A methionine sits on a strand of the head-tail adaptor protein from an unclassified Rhodococcus, offering a long, greasy side chain to anything that approaches. Around it lie prolines, a tryptophan, a few charged residues and the start of the protein's own chain. This patch was the target for a helical minibinder of 66 residues. Every complex described here is a computer model, and every binding outcome is a prediction drawn from those models, not a measurement.

Target sequence: MVAGYTSMIEIERPVITRDSYGNDVIDWDDAELTPVPLPVSMQPLSQTESGENEFRQTVTTGYRVISQAGVDIDVLDTDRVRWAGQSYDVTQIGRWPHPMILNAVHHIEIQLEKVTG

Starting binder: ESMLERLLRKMIEALRQGDIELAMRYFREIVAYYGGEVPKGDKEARRIVRRAMELMEEALQRAAQQ

Folding the sequences together gives this model.
Amino acid sequence: MVAGYTSMIEIERPVITRDSYGNDVIDWDDAELTPVPLPVSMQPLSQTESGENEFRQTVTTGYRVISQAGVDIDVLDTDRVRWAGQSYDVTQIGRWPHPMILNAVHHIEIQLEKVTG
Amino acid sequence: ESMLERLLRKMIEALRQGDIELAMRYFREIVAYYGGEVPKGDKEARRIVRRAMELMEEALQRAAQQ
């Protein structure tokens, strides 16, 4: 096992079709679920809750997923990530190049935001 | 007993023995069983995969705290 990578996630990929008006229709009910076979690091992003908490509870609303060295993940910016019973929208994907292997990915970072609806 | 159920049982046995590397090997076999995608509508496979994920995460987090 690799120290610091203790979380197990799934990629949730919706079925996307077009209606008769040419609009994209996104179907989450039939989404494909693909478990990621290696553990990742789930890092909370800065919390949006203030110390005053006027109308908010103190919760973490976003995470950054960091893959292990040498590991990529087949993820699209239209996917969601499911972790610990919650679904998160993918908001940004960053692939970092391998420093010694041409055209290889060293690791992937995926920014997530909790699904509110 | 299905193959997925057998793999989960072996994974649990490995975790009970503290052998996290062996448990991860069984976990990877579970994930790979259908080519990496869990079939839509197979509720039993979904349940087994999610249970394996929960157990693996718990074990990794416990080990990291030591």
């Amino acid at each position: 096992m690799v120290a610091g990578y203790t979380s197990m996630i799934e990629i949730e990929r919706p079925v996307i079709t077009r209606d008769s008006y040419g609009n994209d229709v996104i179907d989450w009910d039939d989404a494909e679920l693909t478990p990621v076979p290696l553990p990742v690091s789930m890092q909370p992003l800065s919390q949006t809750e203030s110390g005053e908490n006027e109308f908010r509870q103190t919760v973490t609303t976003g995470y950054r997923v960091i893959s292990q060295a040498g590991v990529d993940i087949d993820v699209l910016d239209t996917d969601r990530v499911r972790w610990a019973g919650q679904s998160y929208d993918v908001t940004q994907i960053g692939r970092w190049p391998h420093p010694m292997i041409l055209n290889a990915v060293h690791h992937i970072e995926i920014q997530l935001e909790k699904v509110t609806g | 007993e299905s193959m997925l159920e057998r793999l989960l049982r072996k994974m649990i046995e490995a975790l009970r023995q503290g052998d996290i590397e062996l448990a991860m090997r069984y976990f990877r076999e579970i994930v790979a069983y259908y080519g990496g995608e869990v079939p839509k509508g197979d509720k039993e496979a979904r349940r087994i995969v999610r249970r394996a994920m929960e157990l693996m995460e718990e074990a990794l987090q416990r080990a990291a705290q030591q």

The binder met the site with its second and third helices and the loop between them, with several side chains gathered around that methionine, the target's Met8. Each design made one mutation in the best binder so far, called the parent, and was compared with it.

## Design 1: Leucine 60 to glutamine

The binder's Leu60, on the third helix, rested against the target's Met1, Thr6 and Pro39. Should glutamine take its place, the prediction went, the target would be held far more weakly. The model could not settle on a reliable pose, so there were no new contacts to read. A polar amide was probably a poor substitute for leucine in these largely nonpolar surroundings.

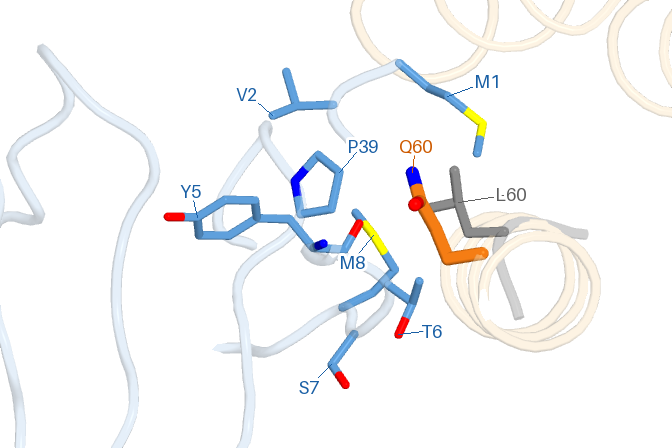
Leucine 60 to glutamine, overlaid on the parent's pose near the target's Met1, Thr6 and Pro39, with the old side chain in gray, the new one in orange and target residues in blue. In every panel, a dashed line is a polar contact in that particular model; the discussion ignores those that don't recur across predictions.

## Design 2: Glutamate 37 to threonine

At the end of the second helix, the binder's Glu37 lay close to the target's Glu32, one negative charge beside another. With threonine there, the binding outlook was likely positive. Thr37 formed a hydrogen bond with the target's Thr34, and the binder's Met53 picked up a contact with the target's Pro35. Relief of the charge repulsion was a plausible reason for the gain, and this design became the parent.

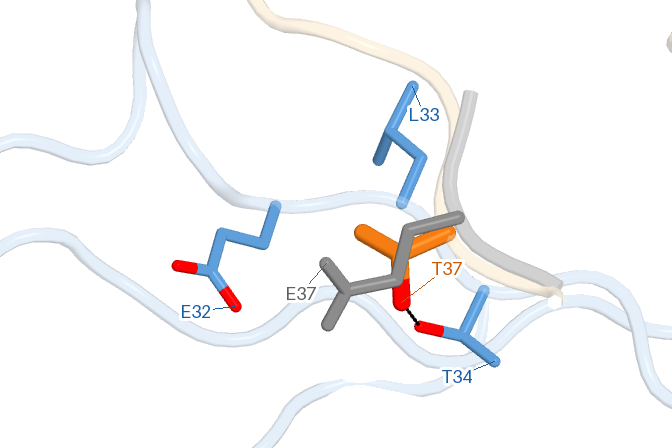
Glutamate 37 to threonine, beside the target's Glu32, Leu33 and Thr34.

## Design 3: Threonine 37 to arginine

The binder's new Thr37, hydrogen-bonded to the target's Thr34, was next changed to arginine. As modeled, this appeared to leave binding essentially unaffected. Arg37 lay against the target's Glu32 and made a salt bridge with it, while the binder's Met53 slipped off the target's Pro35. Since threonine and arginine did equally well, being rid of the negative charge probably mattered more than the particular bond that replaced it. Threonine stayed.

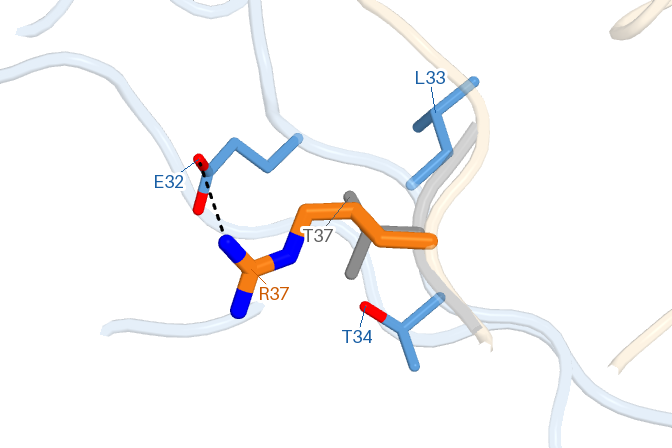
Threonine 37 to arginine, with the target's Glu32, Leu33 and Thr34.

## Design 4: Methionine 56 to leucine

The binder's Met56, on the third helix, leaned on the target's Met8. A look at leucine here showed no real movement in predicted binding. Leu56 kept the contact with Met8, though the binder's Met53 again lost touch with the target's Pro35. One medium-sized hydrophobic side chain apparently served as well as the other, and the parent kept its methionine.

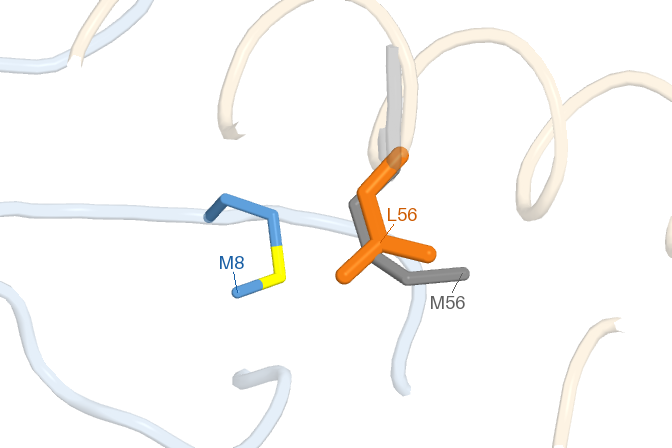
Methionine 56 to leucine, next to the target's Met8.

## Design 5: Methionine 53 to alanine

One helical turn earlier, the binder's Met53 stretched across the target's Met8, Ile9, Glu10 and Pro35. If it were cut back to alanine, the target was expected to be held more weakly. Ala53 only grazed Met8 and Glu10, and a new contact between the binder's Arg50 and the target's Leu33 did not make up the difference. A methyl group was presumably too short to cover the surface that methionine had buried.

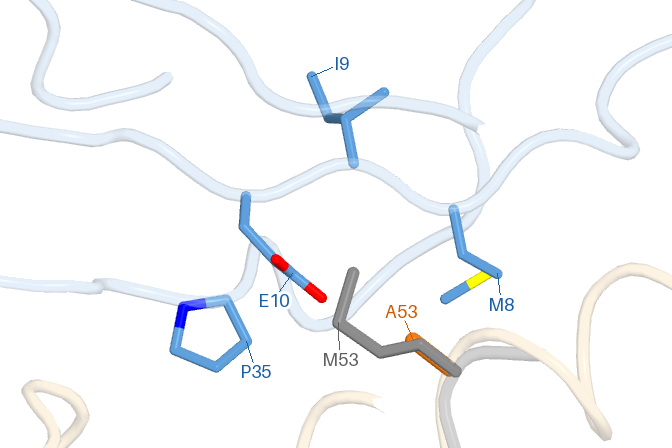
Methionine 53 to alanine, facing the target's Met8, Ile9, Glu10 and Pro35.

## Design 6: Alanine 63 to glycine

Near the end of the third helix, the binder's Ala63 touched the target's Met1. For glycine, the predicted effect on binding was negative. Gly63 made no lasting contact with the target. Glycine has no side-chain carbon to set against Met1 and also tends to loosen helices, and either could have contributed.

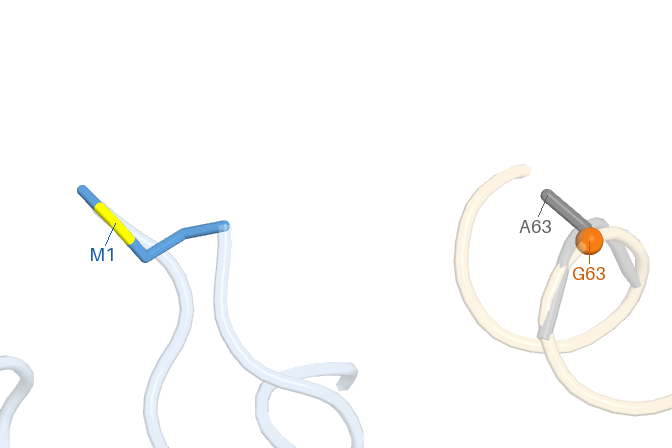
Alanine 63 to glycine, near the target's Met1.

## Design 7: Glutamate 57 to valine

The binder's Glu57, on the third helix, lay along the target's Ser7 and Met8, hydrogen-bonding to the backbone of Met8 and to Trp83. The model with valine in its place appeared to impair binding severely.

Val57 still touched Met8, but its hydrocarbon side chain could not form hydrogen bonds. Elsewhere, the binder's Arg50 lost its salt bridge to the target's Glu10 and its contact with Arg82, and the binder's Val31 left the target's Pro37 as the binder's Arg28 moved onto it. Glutamate's polar bonds may have been holding the helix in register.

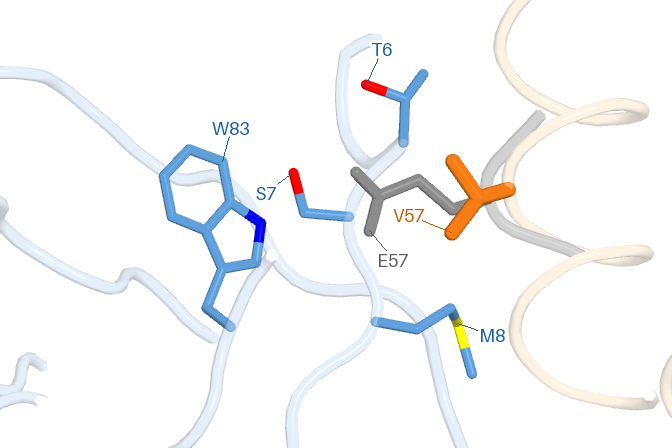
Glutamate 57 to valine, among the target's Ser7, Met8 and Trp83.

## Design 8: Arginine 28 to alanine

On the second helix, the binder's Arg28 only brushed the target's Pro37 and Leu38. Alanine was informative here because it hardly shifted predicted binding. Ala28 had no consistent contact with the target, which suggested that the long arginine had contributed little. The parent was unchanged.

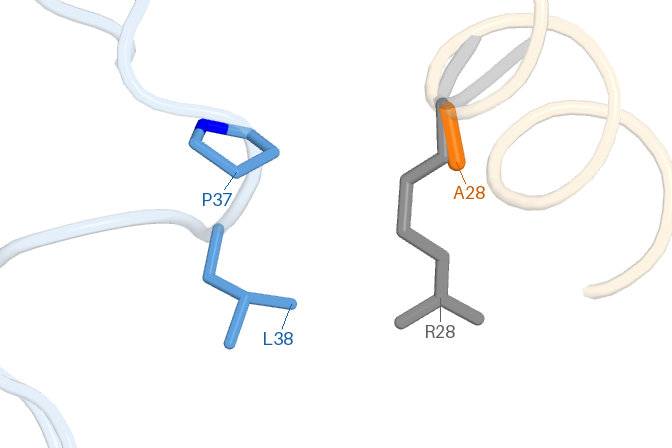
Arginine 28 to alanine, by the target's Pro37 and Leu38.

## Design 9: Methionine 56 to tryptophan

This design returned to the binder's Met56 and its contact with the target's Met8, now trying tryptophan. Were that mutation adopted, the modeled grip on the target would be weaker.

Trp56 still met Met8, and the binder's Leu60 now did too. However, the binder's Phe27 and Val31 both came away from the target's Pro37, and its Met53 from the target's Glu10. Leucine had been tolerated here, so the likely trouble was bulk, with the large ring disturbing the fit of its neighbors.

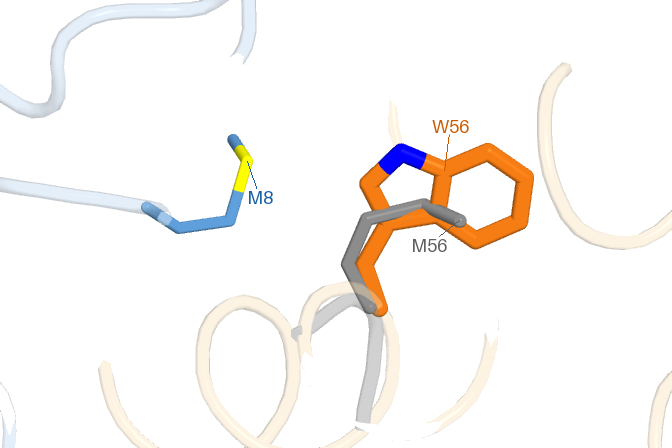
Methionine 56 to tryptophan, against the target's Met8.

## Design 10: Lysine 40 to histidine

In the loop between the second and third helices, the binder's Lys40 rested on the target's Asp30. With histidine, the computed outlook for binding was strongly negative, and no trustworthy pose emerged. Histidine is shorter and usually uncharged, so it may have suited an acidic neighbor less well. Still, that modest contact did not readily explain so large a drop.

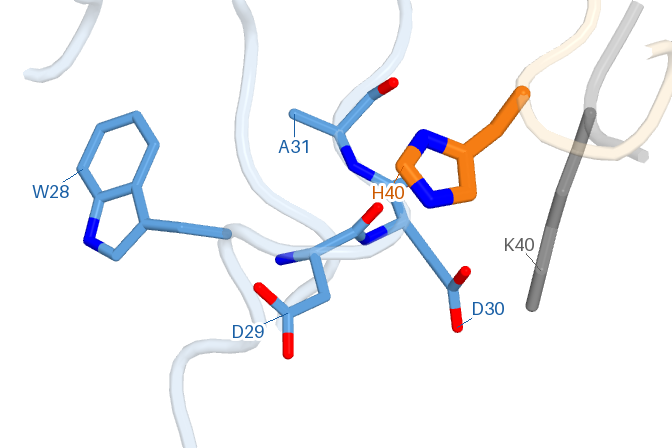
Lysine 40 to histidine, overlaid on the parent's pose near the target's Trp28, Asp29, Asp30 and Ala31.

## Design 11: Glutamate 57 to proline

The binder's Glu57, with its hydrogen bonds to the target's Met8 backbone and Trp83, was changed to proline. In the model, binding appeared to suffer badly, and the binder could not be placed with any certainty. Like valine, proline offered no side-chain partner for those bonds. It probably also strained the helix, since its ring removes a backbone hydrogen-bond donor.

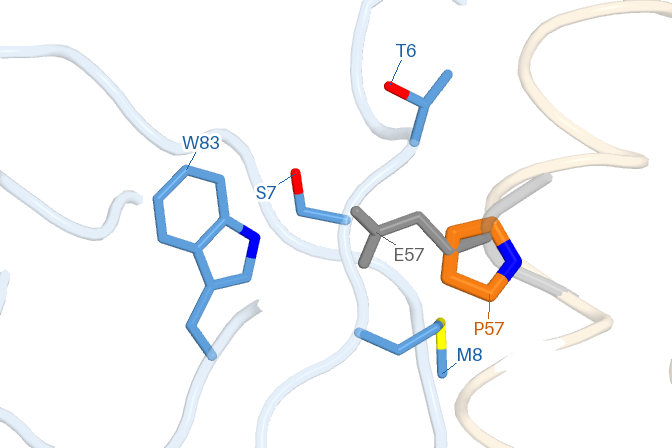
Glutamate 57 to proline, with the target's Ser7, Met8 and Trp83.

## Design 12: Methionine 53 to glutamine

Glutamine is close in length to the binder's Met53, which spanned the target's Met8, Ile9, Glu10 and Pro35. The swap was worth examining because it sharply reduced predicted binding.

Gln53 kept the Met8 contact and hydrogen-bonded to the backbone of Ile9, but covered less of the patch. The binder's Arg50 lost hold of the target's Glu10 and Arg82, while its Arg28 settled against the target's Pro37. Together with the alanine result, this suggested that the position needed both reach and nonpolar character.

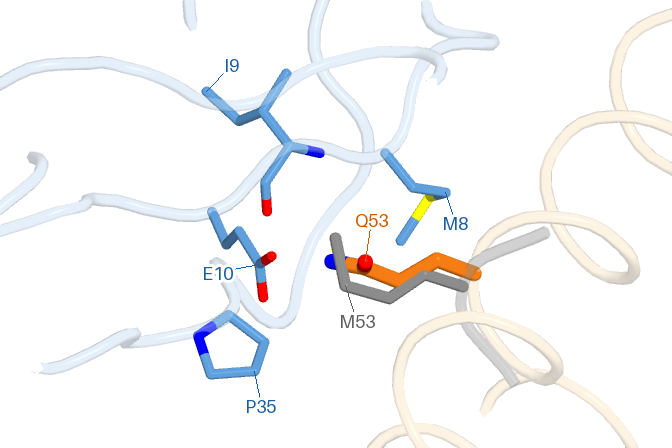
Methionine 53 to glutamine, across from the target's Met8, Ile9, Glu10 and Pro35.

## Design 13: Glutamate 57 to arginine

Here the binder's Glu57, bonded to the target's Met8 backbone and Trp83, gave way to a residue of opposite charge. Should arginine be adopted, the target was predicted to be held much more weakly. Arg57 touched Met8 but lost the hydrogen bonds and the Ser7 contact. Backbone and tryptophan NH groups need an acceptor, and arginine's side chain is a donor, which probably explains why being long and polar was not enough.

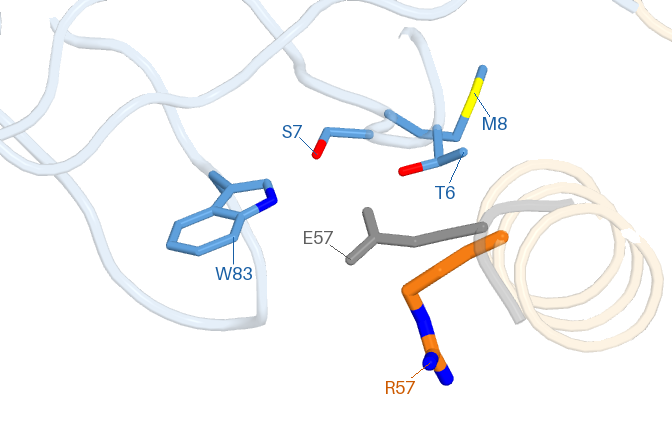
Glutamate 57 to arginine, beside the target's Ser7, Met8 and Trp83.

## Design 14: Arginine 28 to histidine

The binder's Arg28, in glancing contact with the target's Pro37 and Leu38, became histidine. The binding outlook was likely neutral. His28 sat against Pro37 and hydrogen-bonded to its backbone, yet did no better than arginine or alanine. Contacts at this edge of the interface seemed to count for little, and arginine remained.

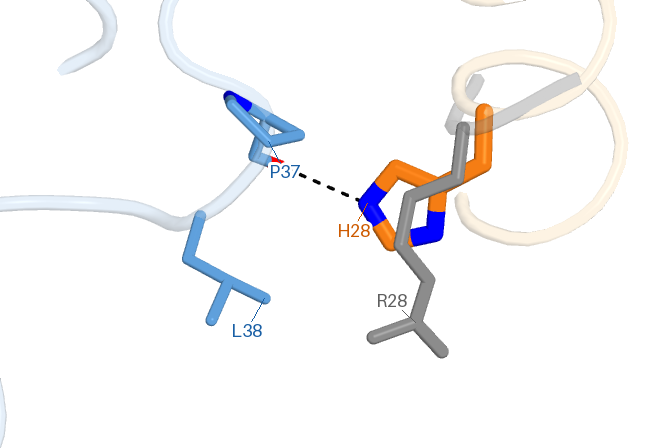
Arginine 28 to histidine, near the target's Pro37 and Leu38.

## Design 15: Glutamate 57 to leucine

Leucine was tried in place of the binder's Glu57, the residue that linked the target's Ser7, Met8 and Trp83. Modeled binding appeared greatly impaired, and no dependable pose was found. Leucine is comfortable in helices, so helix strain was an unlikely common cause of the losses here. What valine, proline, arginine and leucine all lacked was a side chain that accepts hydrogen bonds.

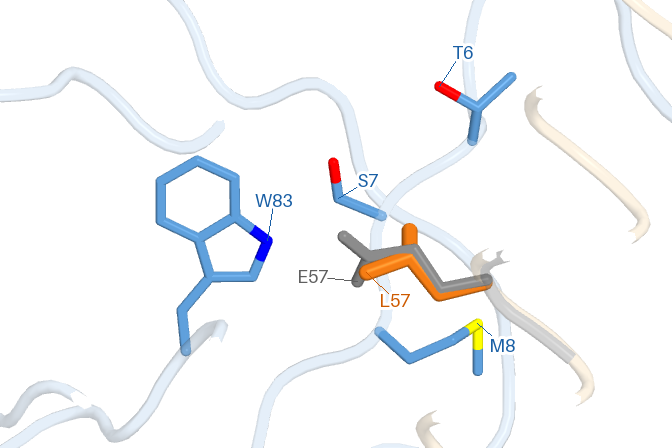
Glutamate 57 to leucine, overlaid on the parent's pose by the target's Ser7, Met8 and Trp83.

## Design 16: Alanine 63 to glutamate

The binder's Ala63, in contact with the target's Met1, was enlarged to glutamate. This one merited a look because predicted binding stayed about where it was. Glu63 still rested against Met1. Unlike glycine, both alanine and glutamate favor helices and have side-chain carbon to offer, which may be all the position asked for. Alanine was retained.

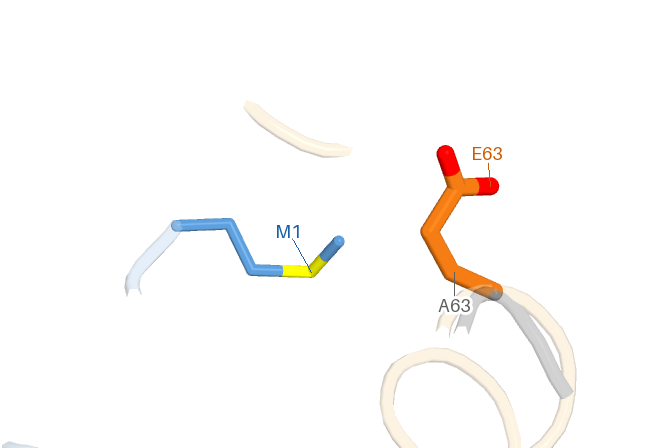
Alanine 63 to glutamate, next to the target's Met1.

## Design 17: Leucine 60 to glutamate

Glutamate was also tried at the binder's Leu60, amid the target's Met1, Thr6 and Pro39. With that mutation, the expected hold on the target was far weaker. Glu60 touched the same residues, so the difference probably lay in chemistry. Burying a charge against nonpolar groups is costly, and glutamine's result had already pointed to a dislike of polar side chains here.

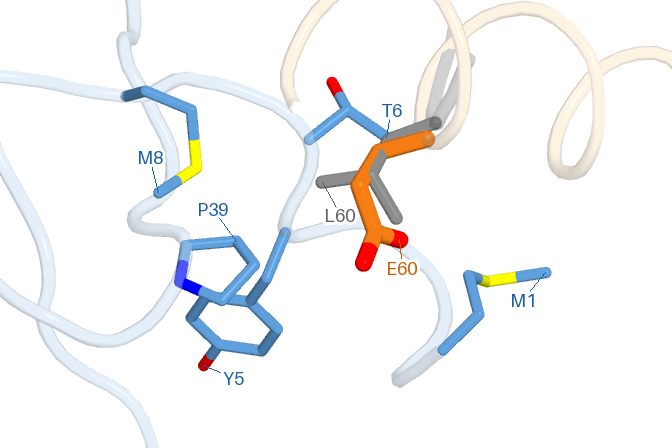
Leucine 60 to glutamate, among the target's Met1, Thr6 and Pro39.

## Design 18: Glycine 36 to serine

Near the end of the second helix, the binder's Gly36 skimmed the target's Leu33, Thr34 and Pro35. For serine, the modeled outlook for binding was positive, and this design became the parent.

Ser36 itself made no persistent contact with the target. The binder's Tyr34 came to rest on the target's Pro35, while its Met53 left that proline. The binder also gave up the hydrogen bond from its Thr37 to the target's Thr34, and the backbone bond from its Val38 to the target's Leu33. These contacts did not explain the gain, though serine may have reshaped the turn out of the helix.

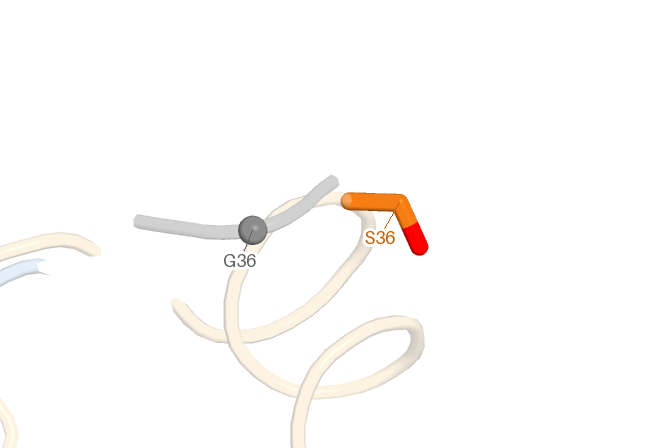
Glycine 36 to serine, with the old binder overlaid on the new pose and no target residue near enough to draw.

## Design 19: Glycine 35 to tyrosine

The binder's neighboring Gly35 had no regular contact with the target. When tyrosine was modeled there, it appeared to impair binding. Tyr35 did reach the target's Thr34, so the contacts gave no clear reason for the decline. Glycines at helix ends often take backbone angles that other residues find awkward, and this one may have done so.

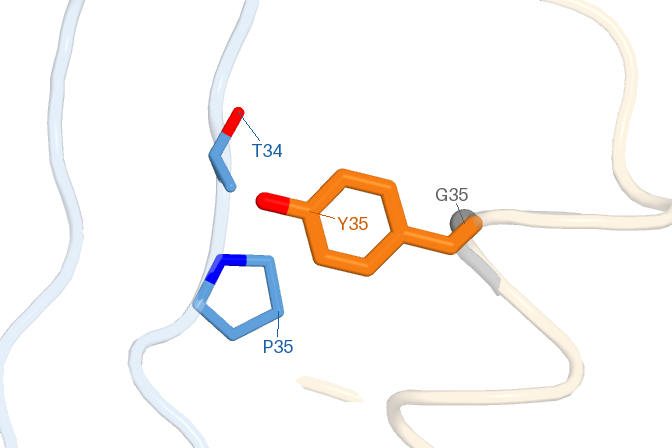
Glycine 35 to tyrosine, near the target's Thr34 and Pro35.

## What the target wants from a binder

The best binder was design 18, which carried glutamate 37 to threonine and glycine 36 to serine. It was predicted to bind better than the starting design, with a confidently modeled interface.

Final binder: ESMLERLLRKMIEALRQGDIELAMRYFREIVAYYGSTVPKGDKEARRIVRRAMELMEEALQRAAQQ

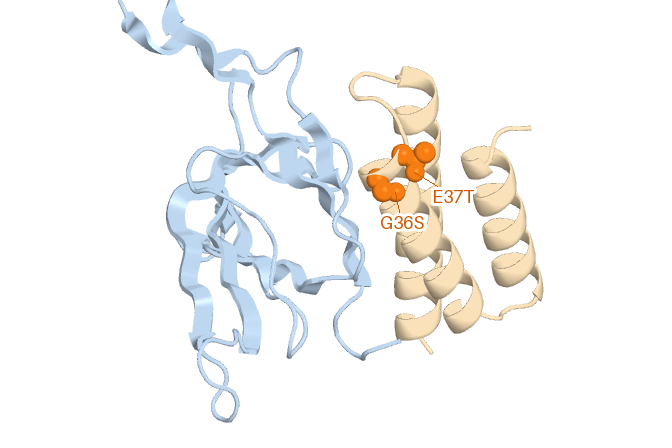
The whole final complex, with the target in pale blue, the binder in pale orange and the side chains that differ from the start as orange spheres.

The predictions favored a binder anchored by its third helix around the target's Met8. At binder position 57 they favored glutamate, able to accept hydrogen bonds from the target's Met8 backbone and Trp83. Around it they preferred nonpolar side chains of the right size: methionine at 53 across the target's Met8, Ile9 and Glu10, methionine or leucine at 56, and leucine at 60 against the target's Met1, Thr6 and Pro39. The binder's Phe27 and Val31 on the target's prolines, and its Arg50 paired with the target's Glu10, were never mutated, but their contacts slipped in several designs predicted to be weaker.

At the binder's edges, the models accepted arginine, alanine or histidine at 28 and alanine or glutamate at 63. They preferred glycine at 35, serine at 36, threonine or arginine at 37, and lysine at 40, although that lysine's contact was absent from the final model. They disfavored a negative charge beside the target's Glu32, polar side chains at binder positions 53 and 60, too little side chain at 53 or 63, a bulky ring at 56, and every tested replacement for the binder's Glu57.